The target was a glyoxalase-like domain-containing protein from Actinomycetota.

Target sequence: MPHHSRIDKIVIDVPEADHDKEVGFWQAATGQEMTPFAHYPAYHGALLPGQEIGLLTQRLGEGESRVHLDIHTDDLEAEVARLEELGARRVRQANGWWVMRDPAGLLFCVIPDTSGALNETNAQRWG

Starting minibinder sequence: NGPVDPLGMRTITFDVELSPSEVRQAKFVQDNFLRDLLKEGYRILEKSATIFPQPDPKKNRRVIFTFLVKR

Predicted structure:
Amino acid sequence: MPHHSRIDKIVIDVPEADHDKEVGFWQAATGQEMTPFAHYPAYHGALLPGQEIGLLTQRLGEGESRVHLDIHTDDLEAEVARLEELGARRVRQANGWWVMRDPAGLLFCVIPDTSGALNETNAQRWG
Amino acid sequence: NGPVDPLGMRTITFDVELSPSEVRQAKFVQDNFLRDLLKEGYRILEKSATIFPQPDPKKNRRVIFTFLVKR
Repeated sequence: MPHHSRIDKIVIDVPEADHDKEVGFWQAATGQEMTPFAHYPAYHGALLPGQEIGLLTQRLGEGESRVHLDIHTDDLEAEVARLEELGARRVRQANGWWVMRDPAGLLFCVIPDTSGALNETNAQRWG
Repeated sequence: NGPVDPLGMRTITFDVELSPSEVRQAKFVQDNFLRDLLKEGYRILEKSATIFPQPDPKKNRRVIFTFLVKR
């Protein structure tokens, strides 16, 4: 069965102590208001001009500052299998999505969205 | 939050007030509710959002996010 995936978000993960400065920096750097989300206070975010890709900041409970990508897909297992054939590895399943590492060891997330929102105009078809 | 049918399908709604900037970024708010539903073990079958009119662009707006889900 064919499926779709897209890079949906660029997530800037920083410790709590650095988060406000990071929000201010990326707001100034991109010219986009970094929206605080009242129901999800760990995040601020903006849509980047010209693309349906989001830039988020996320407060880390632990670990060092990093950037990770979120991939959205309409078939989680097919997309994870495809990425494994390309050299990615599963790290853990986060209650309904996968955290993976790419061949260079960079973390990224694969998140299912089976609502019909992904299509051939906004995502890449596979198979 | 609707009743669960025998096949485990149900409708779940989030009826919220969003700031003007949150309305412009409603996709991210919806994505966060979607992730919460995934954490509860649901598969998302359909999603939608209704953004209610607000004549004053500086005031919060009511938004209802609706998900058809299955466990």

All structures and outcomes described here were predicted by computation, and none was measured in an experiment.

## Candidate 1: N32F, I44V

With N32F in the binder's helix and I44V in its second strand, predicted affinity rose sharply, making this candidate the incumbent. N32 had reached only target Y40. The phenylalanine kept that packing and backbone hydrogen bond while adding target F37, Y43 and L56, a largely nonpolar cluster suited to an aromatic ring. V44 retained a backbone hydrogen bond to target T114 and gained one to S115. Neither replacement was tested alone.

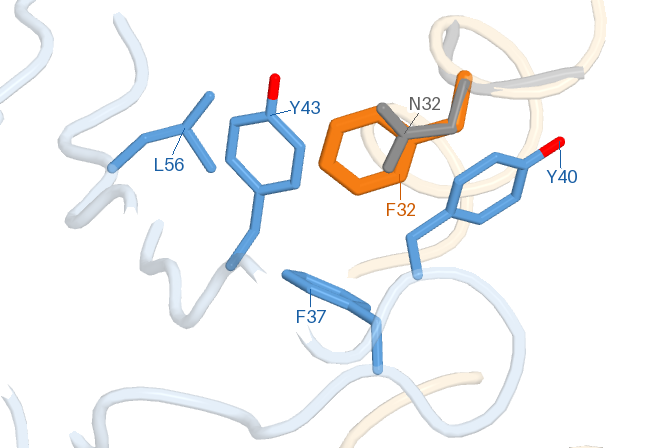
N32F, with the old side chain in gray, the new one in orange, and target F37, Y40, Y43 and L56 in blue. Only one of the repeated predictions is pictured each time, with dashes for its possible hydrogen bonds; the text follows the consensus of the predictions, so the two can differ.

## Candidate 2: L34M

The helix replacement L34M left predicted affinity about the same and was not kept. Methionine lay against target D113 as leucine had, while binder L38 lost its contact with target W97. Exchanging one nonpolar chain for another beside an aspartate probably offered little.

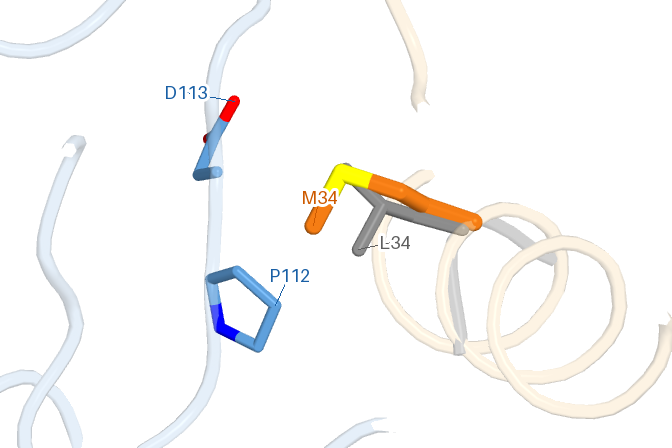
L34M beside target P112 and D113.

## Candidate 3: V16F, E17D, L45S

The strand replacements V16F, E17D and L45S made no real difference to predicted affinity, so the incumbent stayed. F16 met target H39 just as valine had, and binder positions 17 and 45 at most grazed the target before and after. Elsewhere, the binder lost L38's packing against target W97 and a backbone hydrogen bond to target N95, at no evident net cost.

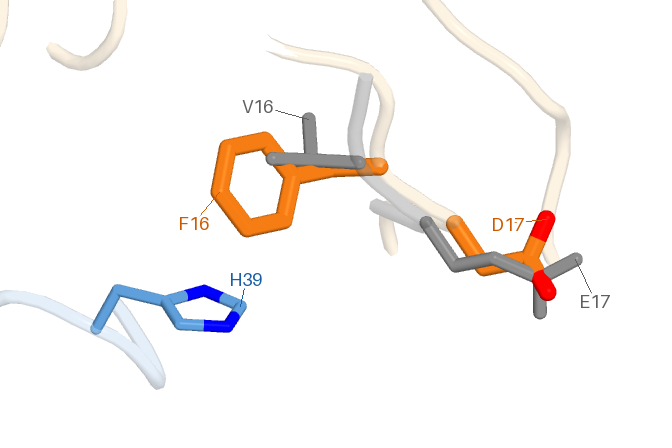
V16F and E17D, shown with target H39.

## Candidate 4: E22V, F32I, V44S

Predicted affinity fell steeply with E22V, F32I and V44S, and all were discarded. In the helix, V22 touched target T35 but lacked the glutamate's packing on F37 and hydrogen bond to the A38 backbone. I32 still met target F37 and Y40 but no longer reached Y43 or L56. S44 preserved both backbone hydrogen bonds, leaving the helix replacements as the likelier causes.

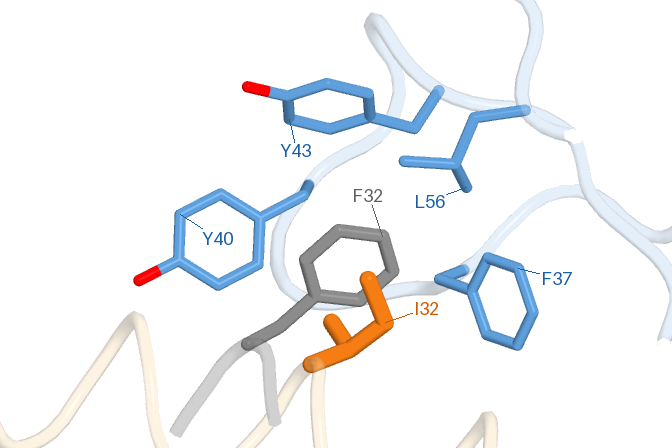
F32I among target F37, Y40, Y43 and L56.

## Candidate 5: F28L

On its own, the mid-helix replacement F28L raised predicted affinity and gave a new incumbent. Leucine kept the phenylalanine's contacts with target K9, F37, G45, A46, L47 and L56, giving up only G54. The contacts alone did not explain the gain, though a smaller hydrophobe may have fitted more comfortably against these strands.

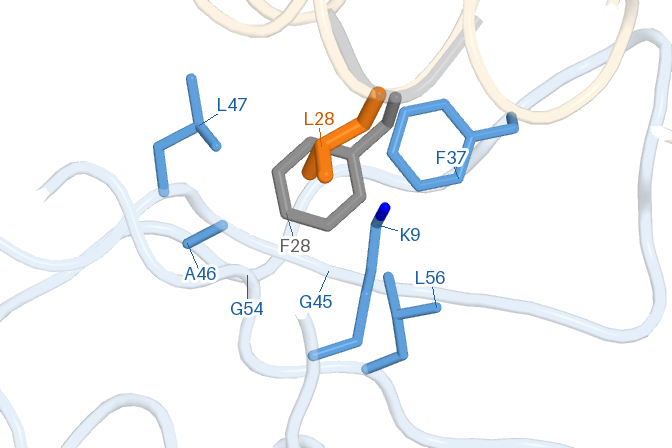
F28L against target K9, F37, G45, A46, L47, G54 and L56.

## Candidate 6: E22Y

E22Y lowered predicted affinity and was dropped. The glutamate had rested against target T35 and F37 and hydrogen-bonded to the A38 backbone, whereas tyrosine found no stable partner. Binder V16, S21 and Q25 also lost contacts, while binder R35 came near target K9 and paired with D70. The bulky ring may have shifted how the helix sat.

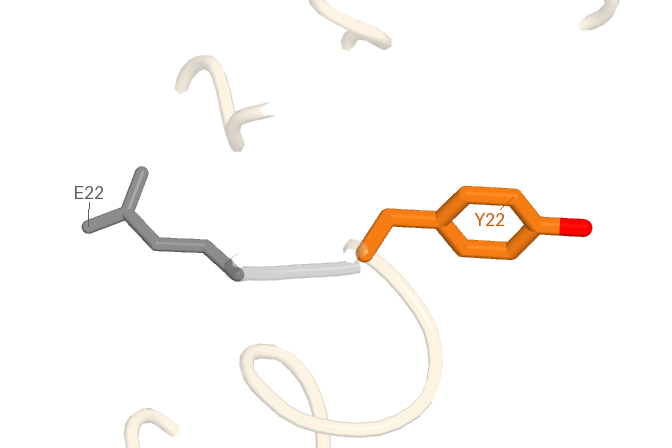
E22Y, with the old binder superimposed on the new pose.

## Candidate 7: M9R, R35Y, E46D

Together, M9R, R35Y and E46D raised predicted affinity, and all three entered the incumbent. In the helix, R35 had leaned on target W97 and I111. Tyrosine kept both, packed against target H72, and hydrogen-bonded to K9 and H72. Binder position 9, in a loop, stayed clear of the target, and strand position 46 still only brushed target S115. Y35 was the most visible change, but its contribution was not isolated.

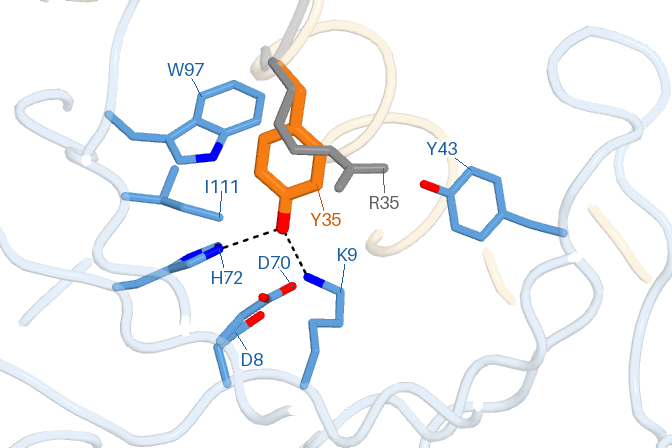
R35Y with target K9, H72, W97, I111 and their neighbors.

## Candidate 8: K27W

Predicted affinity fell with the helix replacement K27W, so lysine stayed. Although close to the positive target residues R6 and K9, it had formed a salt bridge with target D8 and packed against L47 and E52. Tryptophan retained only the L47 contact, suggesting that charge pairing mattered more here than bulk.

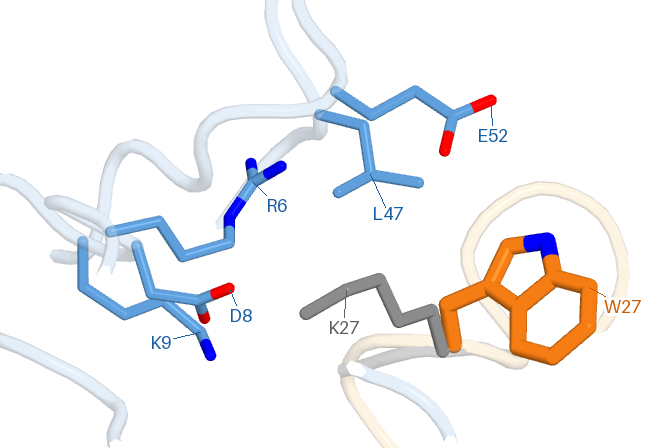
K27W near target R6, D8, K9, L47 and E52.

## Candidate 9: L34M, T50I

When L34M returned alongside T50I, predicted affinity held level and the incumbent remained. Methionine again reproduced leucine's contact with target D113. Position 50, on the binder's second strand, made no lasting target contact as either residue.

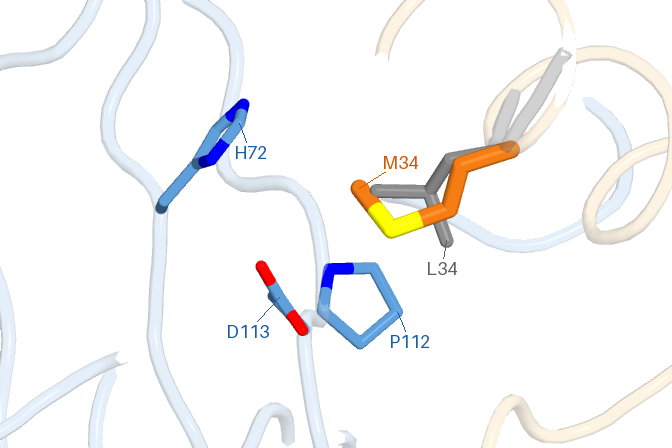
L34M with target H72, P112 and D113.

## Candidate 10: L28S, Y35I, L38D

The helix replacements L28S, Y35I and L38D brought a large fall in predicted affinity and were rejected. Of L28's broad patch, serine reached only target F37. I35 kept only target W97, without the tyrosine's hydrogen bonds. D38 lost target P112 but stayed on W97, adding G96 and a hydrogen bond to the N95 backbone. Binder Q25 also rearranged its contacts. Lost hydrophobic packing was a plausible cause, though the three effects could not be separated.

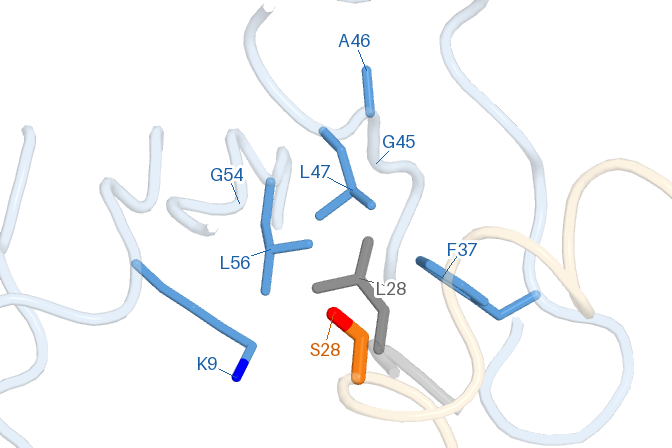
L28S facing target K9, F37, G45, A46, L47, G54 and L56.

## Candidate 11: R24K, Q25V, Y35T

Predicted affinity was essentially unchanged by R24K, Q25V and Y35T, all in the helix, and none was kept. K24 lost the arginine's salt bridge to target E33. V25 traded a hydrogen bond to the target L47 backbone for packing on that residue, and threonine at binder position 35 touched only target W97. The contacts did not explain this tolerance, which cautioned against crediting Y35 alone for candidate 7.

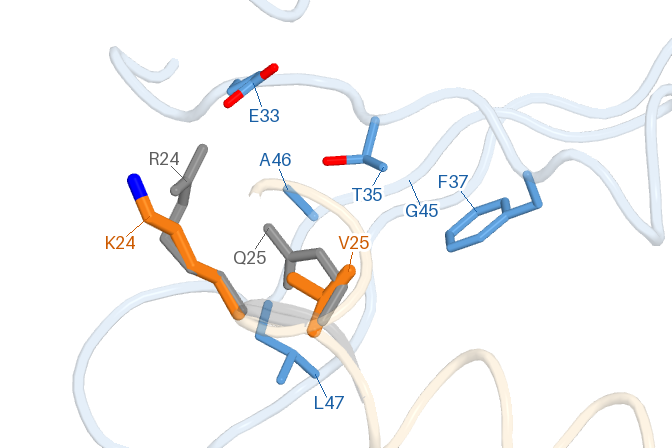
Q25V and R24K with target E33, T35, F37, G45, A46 and L47.

## Candidate 12: L45V

L45V left predicted affinity about where it was, and the incumbent stood. Both side chains merely skimmed target T114 and S115 from the binder's second strand, so there was probably little to gain or lose.

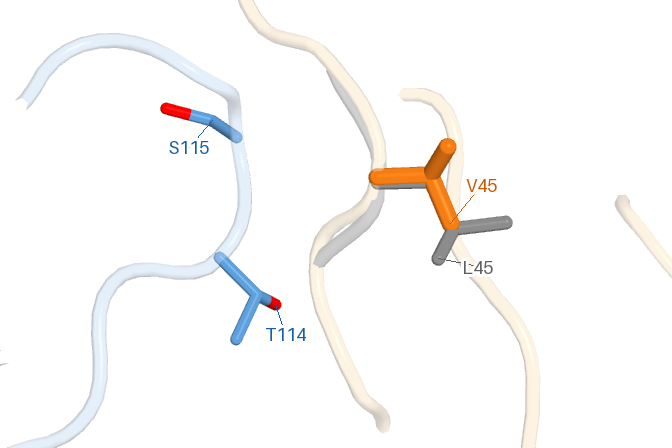
L45V beside target T114 and S115.

## Candidate 13: F32Y

With F32Y, predicted affinity fell, and phenylalanine was retained. Tyrosine held on to target Y40 and Y43 but lost F37 and L56. Its added hydroxyl was presumably a poor match for the nonpolar side of that cluster.

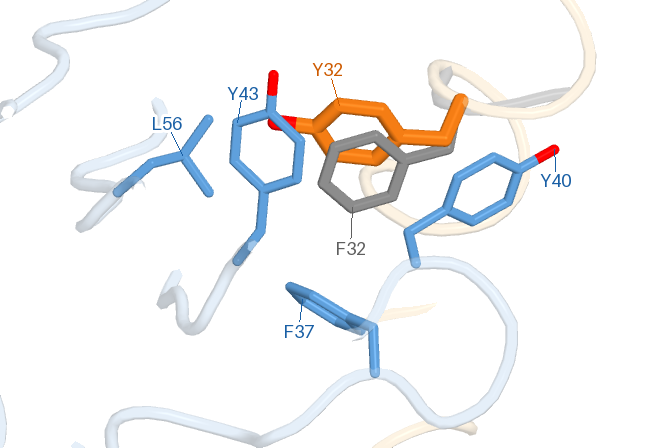
F32Y among target F37, Y40, Y43 and L56.

## Candidate 14: Q25E

Q25E had no appreciable effect on predicted affinity and was not adopted. Glutamate preserved the hydrogen bond to the target L47 backbone and the packing on F37 and A46. It also packed against L47, while both it and binder E22 lost target T35. The site appeared to tolerate a negative charge.

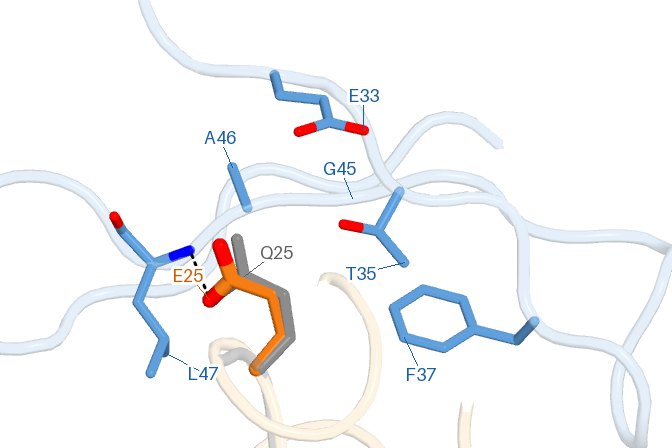
Q25E near target T35, F37, A46 and L47.

## Candidate 15: E22K, Q25R, D31N

Combining E22K, Q25R and D31N sent predicted affinity far below that of the incumbent, which stayed. No reliable pose emerged, so the new contacts were unknown. Previously, E22 and Q25 had hydrogen-bonded to the target backbone, and D31 had formed a salt bridge with target K9. Each replacement made the helix more positive, which may have been unfavorable on a surface bearing target R6 and K9.

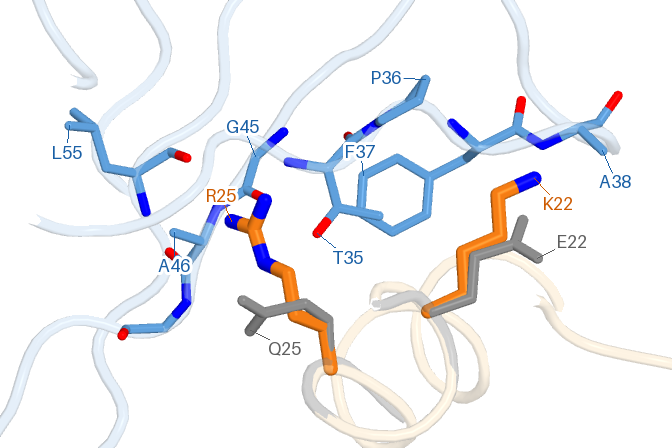
Q25R and E22K overlaid on the earlier design's pose, with target T35, F37, A38, A46 and L47.

## Candidate 16: R24K, Q25A

Predicted affinity held steady with R24K and Q25A, leaving the incumbent in place. K24 again lost the salt bridge to target E33, and A25, lacking glutamine's hydrogen bond, scarcely reached target F37 and L47. Binder K39 regained contact with target N95. Neither original side chain seemed essential.

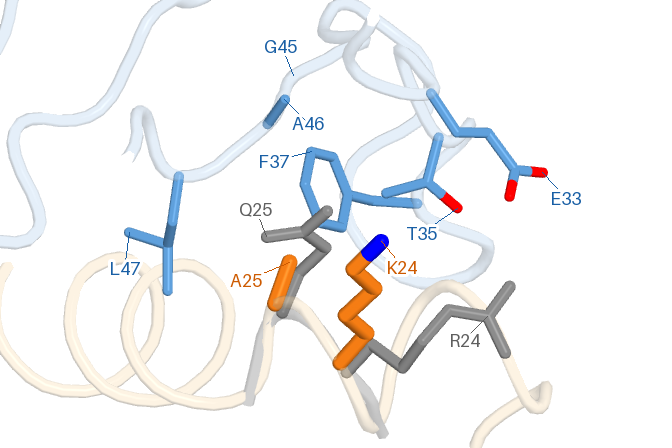
Q25A and R24K with target E33, T35, F37, G45, A46 and L47.

## The best design and what the target favored

Candidate 7 was best overall, with predicted affinity far above the start and a confidently modelled interface. It carried M9R, F28L, N32F, R35Y, I44V and E46D.

Final sequence: NGPVDPLGRRTITFDVELSPSEVRQAKLVQDFFLYDLLKEGYRVLDKSATIFPQPDPKKNRRVIFTFLVKR

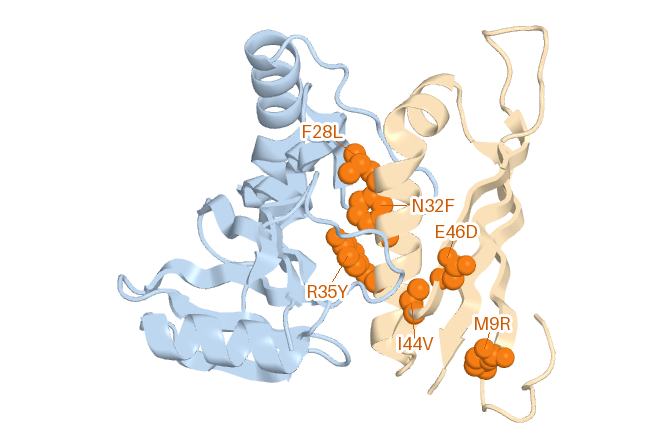
The final complex, with the target in pale blue, the binder in pale orange, and side chains that differ from the start as orange spheres.

The predictions favored a binder helix presenting well-fitted hydrophobes to target F37 and L56: leucine rather than phenylalanine at 28, and phenylalanine rather than tyrosine at 32. Around that core, they preferred glutamate at 22 for the target A38 backbone and lysine at 27 for target D8, with a large aromatic doing worse at each. Binder D31 by target K9, Y35 and L38 on target W97, and the backbone of position 44 along target T114 and S115 completed the main contacts, though their individual worth was not established.

Binder positions 16, 17, 24, 34, 45 and 50 tolerated the replacements tried, and position 25 accepted valine, glutamate or alanine. The predictions argued most strongly against combinations that stripped away the helix's hydrophobic packing or shifted its target-facing side toward positive charge.